Substitutions in a minibinder against a PPOX class F420-dependent oxidoreductase

The binder covers a patch of strands and loops, flanked by helices, on a PPOX class F420-dependent oxidoreductase from Chloroflexota. This surface mixes aromatic side chains with small polar residues and several arginines. All structures and outcomes here are model predictions, and experiments could show different effects on binding.

Target sequence: MAKQSLVERIPESHRYLLADETQAFAWVAAVMPGGGPQLTAVWFNTDGEHILFGTSTGAAKYRYFKANDRVAVSIPDPRDPYKYIQLRGRVELTEEGAVEHTHALSRKYTGQDFNIAPGSVRVMYKVKPQRITLWPPGS

Starting binder sequence: SEKDEEIERLKAELRKIIAPLLKEFEKNPGETAKEGIKKIMKVVEKFAKKKGRKLDDFEDVLPVAINRARLIEEERNK

Predicted starting complex, target first:
Amino acid sequence: MAKQSLVERIPESHRYLLADETQAFAWVAAVMPGGGPQLTAVWFNTDGEHILFGTSTGAAKYRYFKANDRVAVSIPDPRDPYKYIQLRGRVELTEEGAVEHTHALSRKYTGQDFNIAPGSVRVMYKVKPQRITLWPPGS
Amino acid sequence: SEKDEEIERLKAELRKIIAPLLKEFEKNPGETAKEGIKKIMKVVEKFAKKKGRKLDDFEDVLPVAINRARLIEEERNK
Repeated sequence: MAKQSLVERIPESHRYLLADETQAFAWVAAVMPGGGPQLTAVWFNTDGEHILFGTSTGAAKYRYFKANDRVAVSIPDPRDPYKYIQLRGRVELTEEGAVEHTHALSRKYTGQDFNIAPGSVRVMYKVKPQRITLWPPGS
Repeated sequence: SEKDEEIERLKAELRKIIAPLLKEFEKNPGETAKEGIKKIMKVVEKFAKKKGRKLDDFEDVLPVAINRARLIEEERNK
């Protein structure tokens, strides 16, 4: 039997943060060489099971996640810094579908396809949540 | 790495270029967030080319700037 999807694990009070029209951003923490954290904002969406974001293979985050797949994500309400979804988990990297995903994210946030540079190789990051926390607590 | 540190310095420079664009957008009630975002994207693309870099290196500057433009538009429309 399938376990609950990511969306099903998030209560109605916070589910709107994943919706495309909300245009929230994901703040993604990666582990750098030496153990220090990197925290940056990224465009994201979801397939119902994962939080999805992307970079090229030239990005620092690509190297960090290749070396250490531990990830934390915070998705705050754009208008309310005290309302958010946080999760910790693991990230899987894939090139499969990454170009199409890059364009989908660009359309979500800018209304246009992304200008992928010649020679750029896109990577999609699939965050599988292990722990989810909310503030305020979901109702 | 030294490459990562250089890119971070360039991002800081880019943010200084974007900040005035957001201020101009805030003062121009006839300009939509969509139009303002297009200007931001063009500036980031031109900056990357000028520095011999790919747009990809500056992707993480975009979410905050775009969010700010949309919040400005929403506040103006109240």

The binder has 78 residues and three helices. Substitutions always refer to the binder. Each mutant is made from, and compared with, the parent sequence, meaning the best design up to that point.

Problem: E45, in helix 2, only grazes target N115. What does E45R do?

Solution: It is expected to reduce affinity. The model cannot place the mutant reliably, so its contacts are unknown. Reversing a charge may be unfavorable against a surface that already carries arginines.

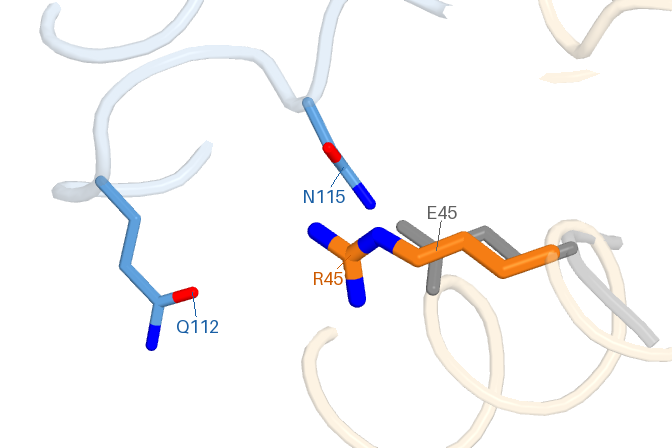
E45R beside target Q112 and N115, with the old side chain in gray, the new one in orange and target residues in blue. Here and below, any dashes link polar atoms that lie close in one sampled model; only those that persist from model to model count as bonds in the text.

Problem: E74, in helix 3, forms a salt bridge with target R79. How does E74K fare?

Solution: This substitution is predicted to be harmful, and the binding position becomes uncertain. Lysine probably turns an attraction to R79 into a repulsion.

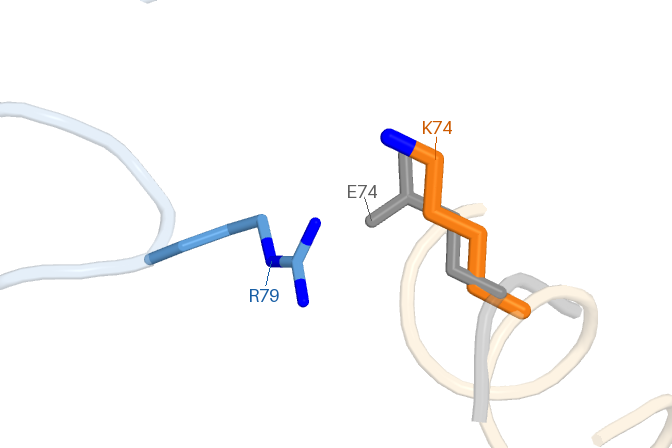
E74K with target R79.

Problem: Neither I17 in helix 1 nor G36 in helix 2 keeps contact with the target. What follows from I17A/G36A?

Solution: The pair is expected to enhance affinity and enters the parent sequence. Both alanines stay off the interface. Alanine favors a helix more than glycine does, so a steadier fold is plausible, but neither substitution can be credited separately.

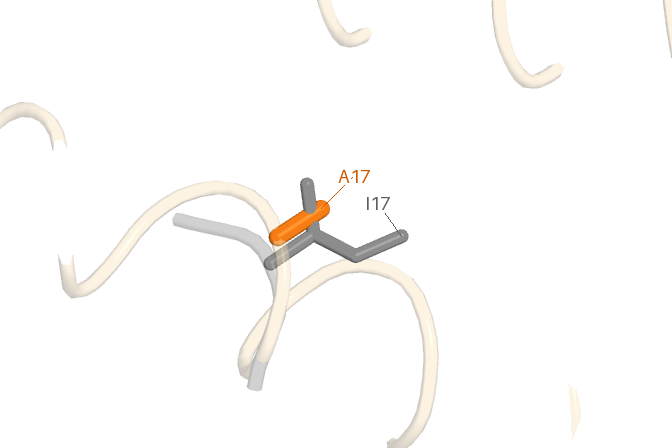
I17A, with no target residue near enough to draw.

Problem: L62, in helix 3, rests against target W43. What is the effect of L62Q?

Solution: A large reduction in affinity is expected, and no dependable complex emerges. A polar amide is probably a poor replacement for leucine against the broad tryptophan ring.

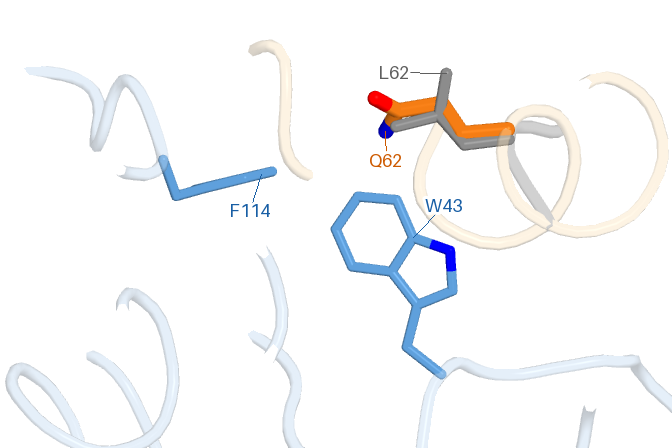
L62Q with target W43 and F114.

Problem: In helix 3, D56 touches target S56, hydrogen bonds to target S120 and pairs with target R122. P63 nestles among target F25, A41, V42 and W43. How does D56S/P63I compare?

Solution: It is predicted to be very harmful, leaving the binder without a trustworthy placement. Serine gives up the charge, and branched isoleucine may not fit where the compact proline ring sits. Either or both could be responsible.

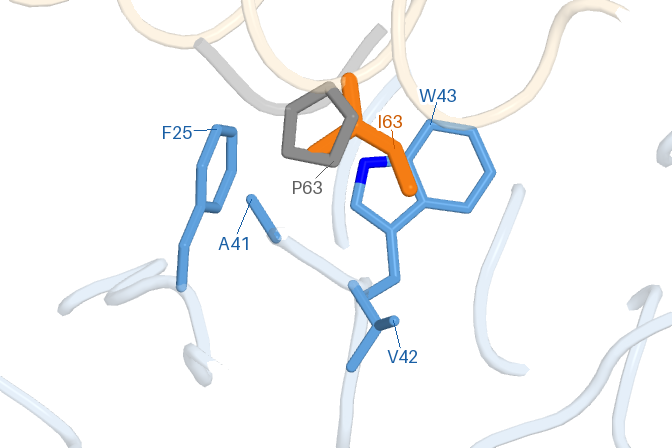
P63I with target F25, A41, V42 and W43.

Problem: D56 still meets target S56, S120 and R122. What happens with D56Y?

Solution: Tyrosine is predicted to be helpful, and the parent sequence takes it up. Y56 lies against target S56, G58, A117 and S120. Covering these small residues with a broad ring apparently outweighs the lost salt bridge and hydrogen bond.

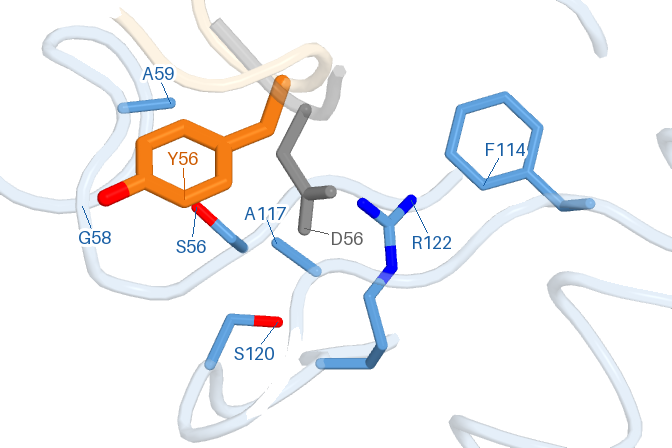
D56Y with target S56, G58, A117, S120 and R122.

Problem: E59, in helix 3, leans on target F114 and forms a salt bridge with target R122. What does E59S do?

Solution: It is expected to reduce affinity sharply, and the model finds no convincing way to dock it. Serine lacks both the reach and the charge of glutamate. With tyrosine at binder position 56, the substitution also removes the remaining salt bridge to R122.

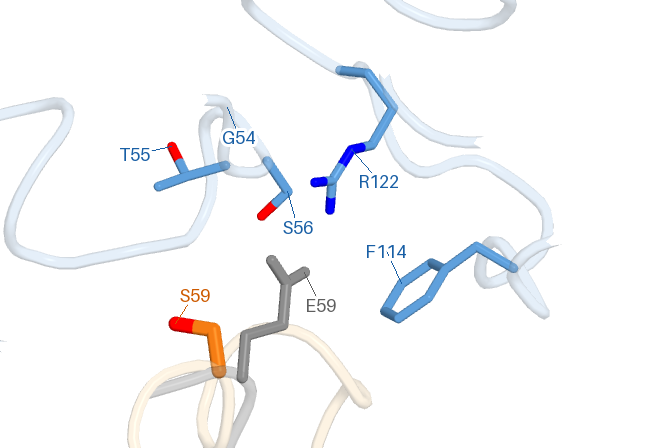
E59S overlaid on the parent's pose, with target S56, F114 and R122.

Problem: E45 makes only a glancing contact with target N115. What is the outcome of E45K?

Solution: Lysine is predicted to be very harmful, with the binding arrangement unresolved. So light a contact hardly explains this. Since arginine also does poorly here, charge may matter, either toward the target or within the lysine-rich helix 2.

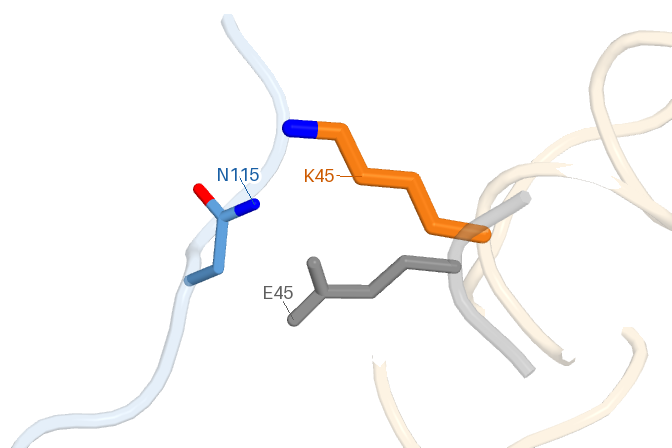
E45K with target N115.

Problem: K54, in the loop before helix 3, touches target A117, while E59 meets target F114 and R122. How does K54L/E59D fare?

Solution: Affinity is expected to fall steeply, and the mutant has no reliable pose. Aspartate keeps the charge but is one carbon shorter, so it may not reach R122. The loop substitution could also account for the loss.

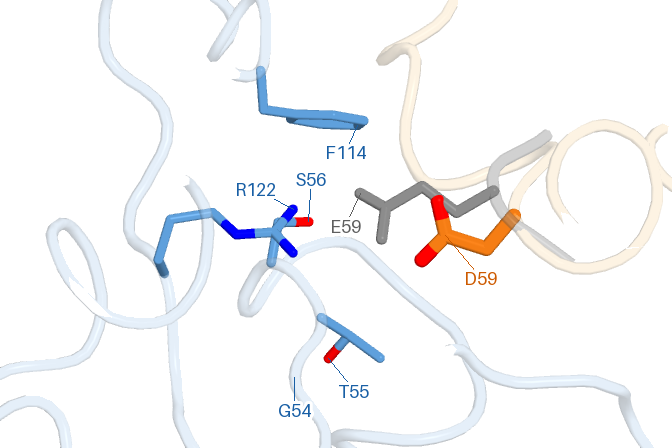
E59D overlaid on the parent's pose, with target S56, F114 and R122.

Problem: E59 contacts target F114 and R122, and L62 contacts target W43. What comes of E59R/L62E?

Solution: The combination is predicted to be very harmful, and its placement is in doubt. It would put a positive charge near R122 and a negative one against W43. Both look unfavorable in light of the earlier mutants at these positions, though their shares cannot be separated.

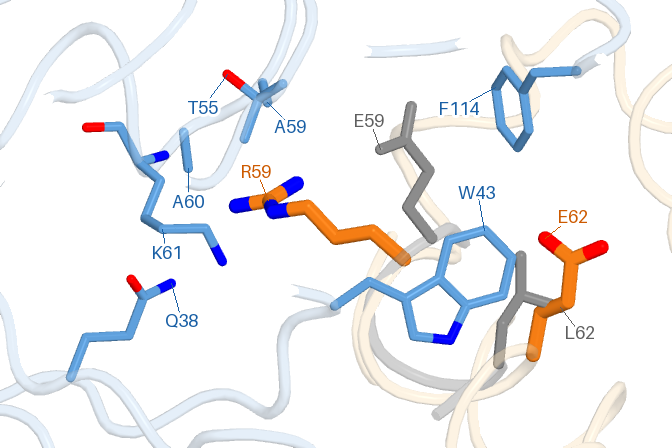
E59R/L62E overlaid on the parent's pose, with nearby target residues including W43, T55 and F114.

Problem: K38, in helix 2, brushes target Q112. What does K38Y do?

Solution: A much lower affinity is expected, and the model settles on no credible complex. A rigid ring may be harder to accommodate than flexible lysine, but the faint original contact offers little explanation.

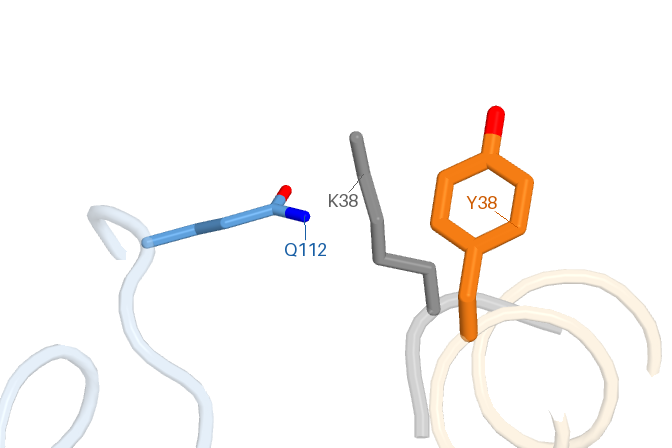
K38Y with target Q112.

Problem: Y56 covers target S56, G58, A117 and S120. How does Y56M compare?

Solution: Methionine is predicted to be very harmful, and its contacts cannot be assigned with confidence. Hydrophobic character alone seems insufficient. Methionine offers neither the flat ring and hydroxyl of tyrosine nor the polar bonds of the original aspartate.

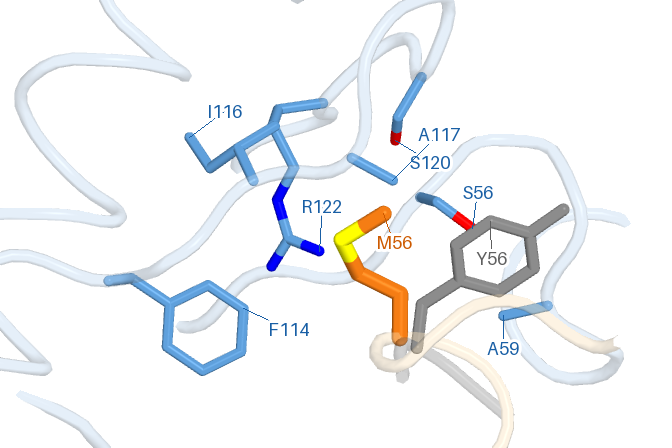
Y56M with target S56, F114, A117, S120 and R122.

Problem: V43, in helix 2, has no lasting contact with the target. What is the effect of V43L?

Solution: The mutant is expected to enhance affinity and becomes the parent sequence. L43 also stays off the target, but binder M41 now reaches target F114, and binder E45 sits more firmly against target N115. Leucine suits helices better than valine and may adjust how helix 2 presents these neighbors.

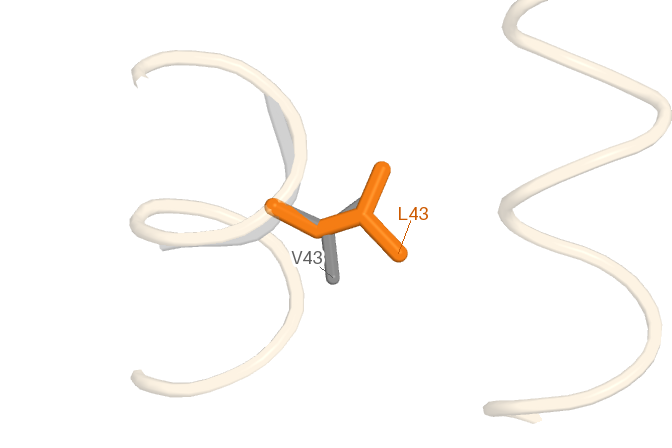
V43L, with no target residue within drawing range.

Problem: S1, at the binder's amino terminus, makes no consistent target contact. What happens with S1N?

Solution: It is predicted to be harmless but brings no clear gain, so the parent sequence stands. N1 just skims target R63, probably too lightly to matter.

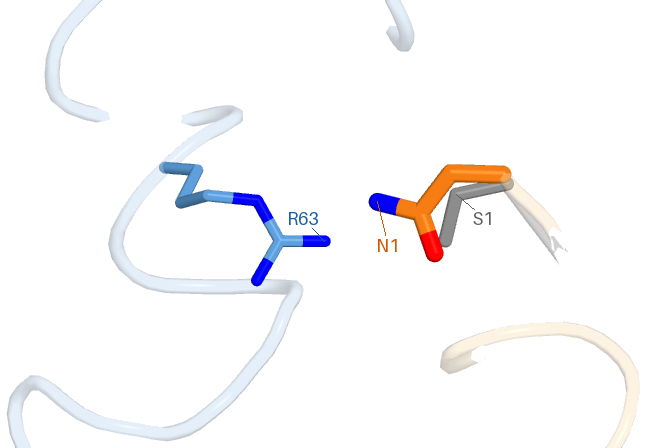
S1N with target R63.

Problem: In helix 2, I37 rests on target T110 and E45 on target N115. What does I37M/E45Q do?

Solution: Together they are expected to reduce affinity greatly, with no well-defined binding position. Methionine changes the shape presented to T110, and glutamine removes a negative charge. A need for that charge would fit all three replacements of E45, but this mutant does not isolate it.

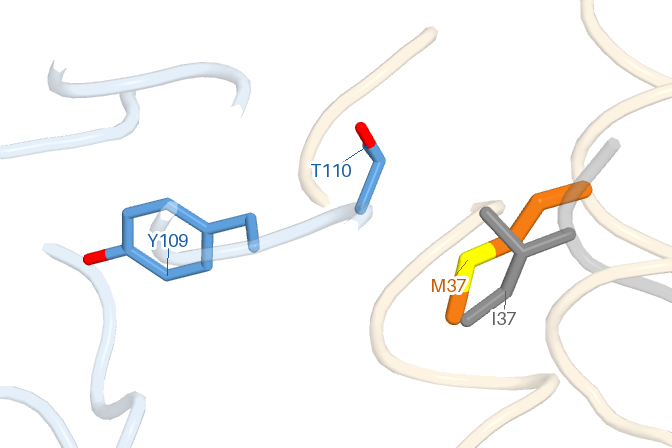
I37M with target Y109 and T110.

Problem: K23, in helix 1, does not engage the target. How does K23E fare?

Solution: Expected affinity is essentially unchanged, and the substitution is not kept. E23 makes no contact either, which probably explains the tolerance. Elsewhere, binder R70 comes close to the like-charged target R79, without an evident net cost.

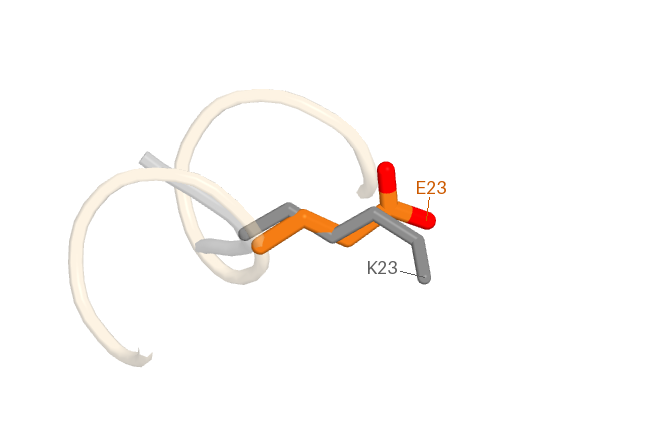
K23E, with no target residue close enough to show.

Problem: R53, in the loop before helix 3, has no persistent target contact. What follows from R53L?

Solution: It is predicted to be very harmful, and the docking becomes unreliable. Interface contacts do not explain this. The arginine might support the loop that leads into the binding helix.

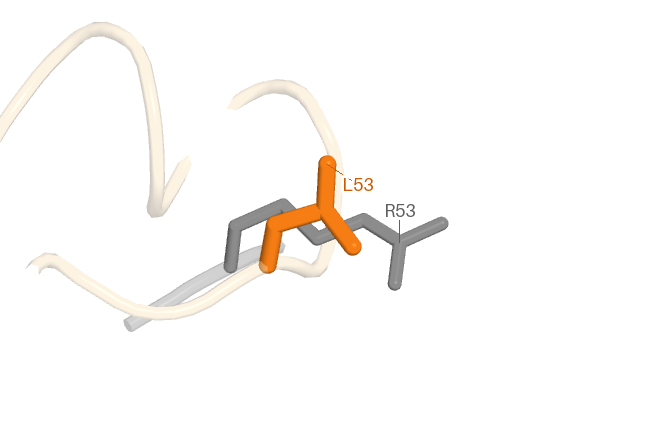
R53L, with no target residue near enough to appear.

Problem: Neither S1 at the terminus nor K46 in helix 2 holds a contact with the target. What is the outcome of S1N/K46D?

Solution: The pair is predicted to be harmless, with no real advantage, and the parent sequence is retained. N1 again grazes target R63, and D46 stays clear. As S1N alone is neutral, K46D seems to matter little.

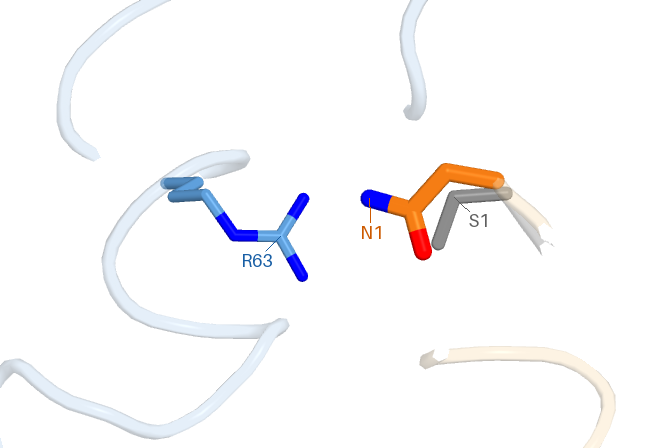
S1N with target R63, in the S1N/K46D mutant.

Problem: K34, in helix 2, lacks a regular contact with the target. What does K34I do?

Solution: Affinity is expected to drop markedly. I34 lightly touches target T110, while binder L55 loses target N115 and binder Y56 loses target A117. The branched side chain may shift the binder, trading established contacts for a marginal one.

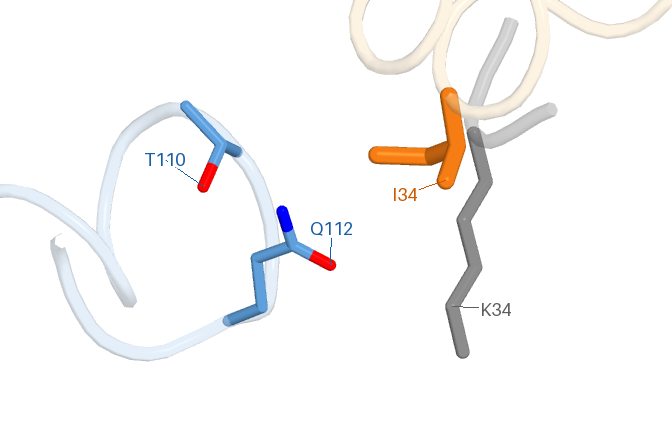
K34I with target T110 and Q112.

The best design overall carries I17A/G36A/V43L/D56Y. It is expected to have much higher affinity than the starting binder, and its interface is modelled with confidence.

Final binder sequence: SEKDEEIERLKAELRKAIAPLLKEFEKNPGETAKEAIKKIMKLVEKFAKKKGRKLYDFEDVLPVAINRARLIEEERNK

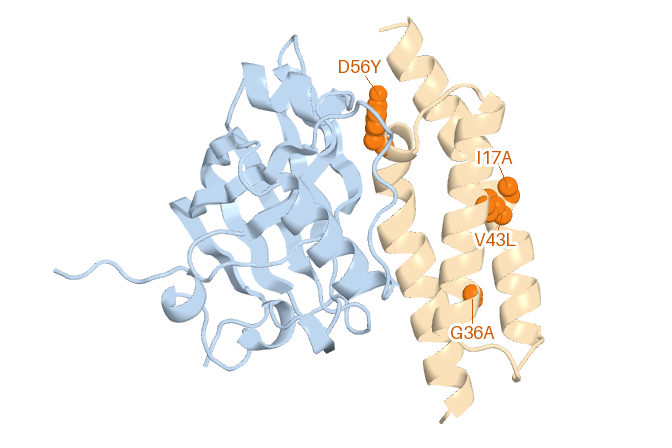
The whole final complex, with the target in pale blue, the binder in pale orange and side chains that differ from the start as orange spheres.

The predictions favor a binder whose helix 3 carries most of the interface. A nonpolar group of L62, P63 and V64 covers target F25, W27, A41, V42 and W43, with leucine preferred to glutamine at 62. Tyrosine is the best side chain tried at binder position 56, where it spans the small target residues S56, G58, A117 and S120. Acidic side chains meet the target's arginines: E59 pairs with R122, E74 with R79 and D4, from helix 1, with R63. Of these, E59 and E74 each suffer when replaced alone, while D4 is untested.

Helix 2 supplies a second face, with I37 and M41 against target T110, M41 also against target F114, K38 against target Q112 and E45 against target N115. Behind the interface, the predictions favor L43 and the A17/A36 pair, perhaps because they support the fold.

The predictions argue against positive charge at binder positions 45 and 74, serine at 59 and methionine at 56. They also disfavor the hydrophobic replacements tried for K34, K38 and R53, even though these residues have little or no contact with the target in their parent sequences. Binder positions 1, 23 and 46 appear tolerant of the polar substitutions tried.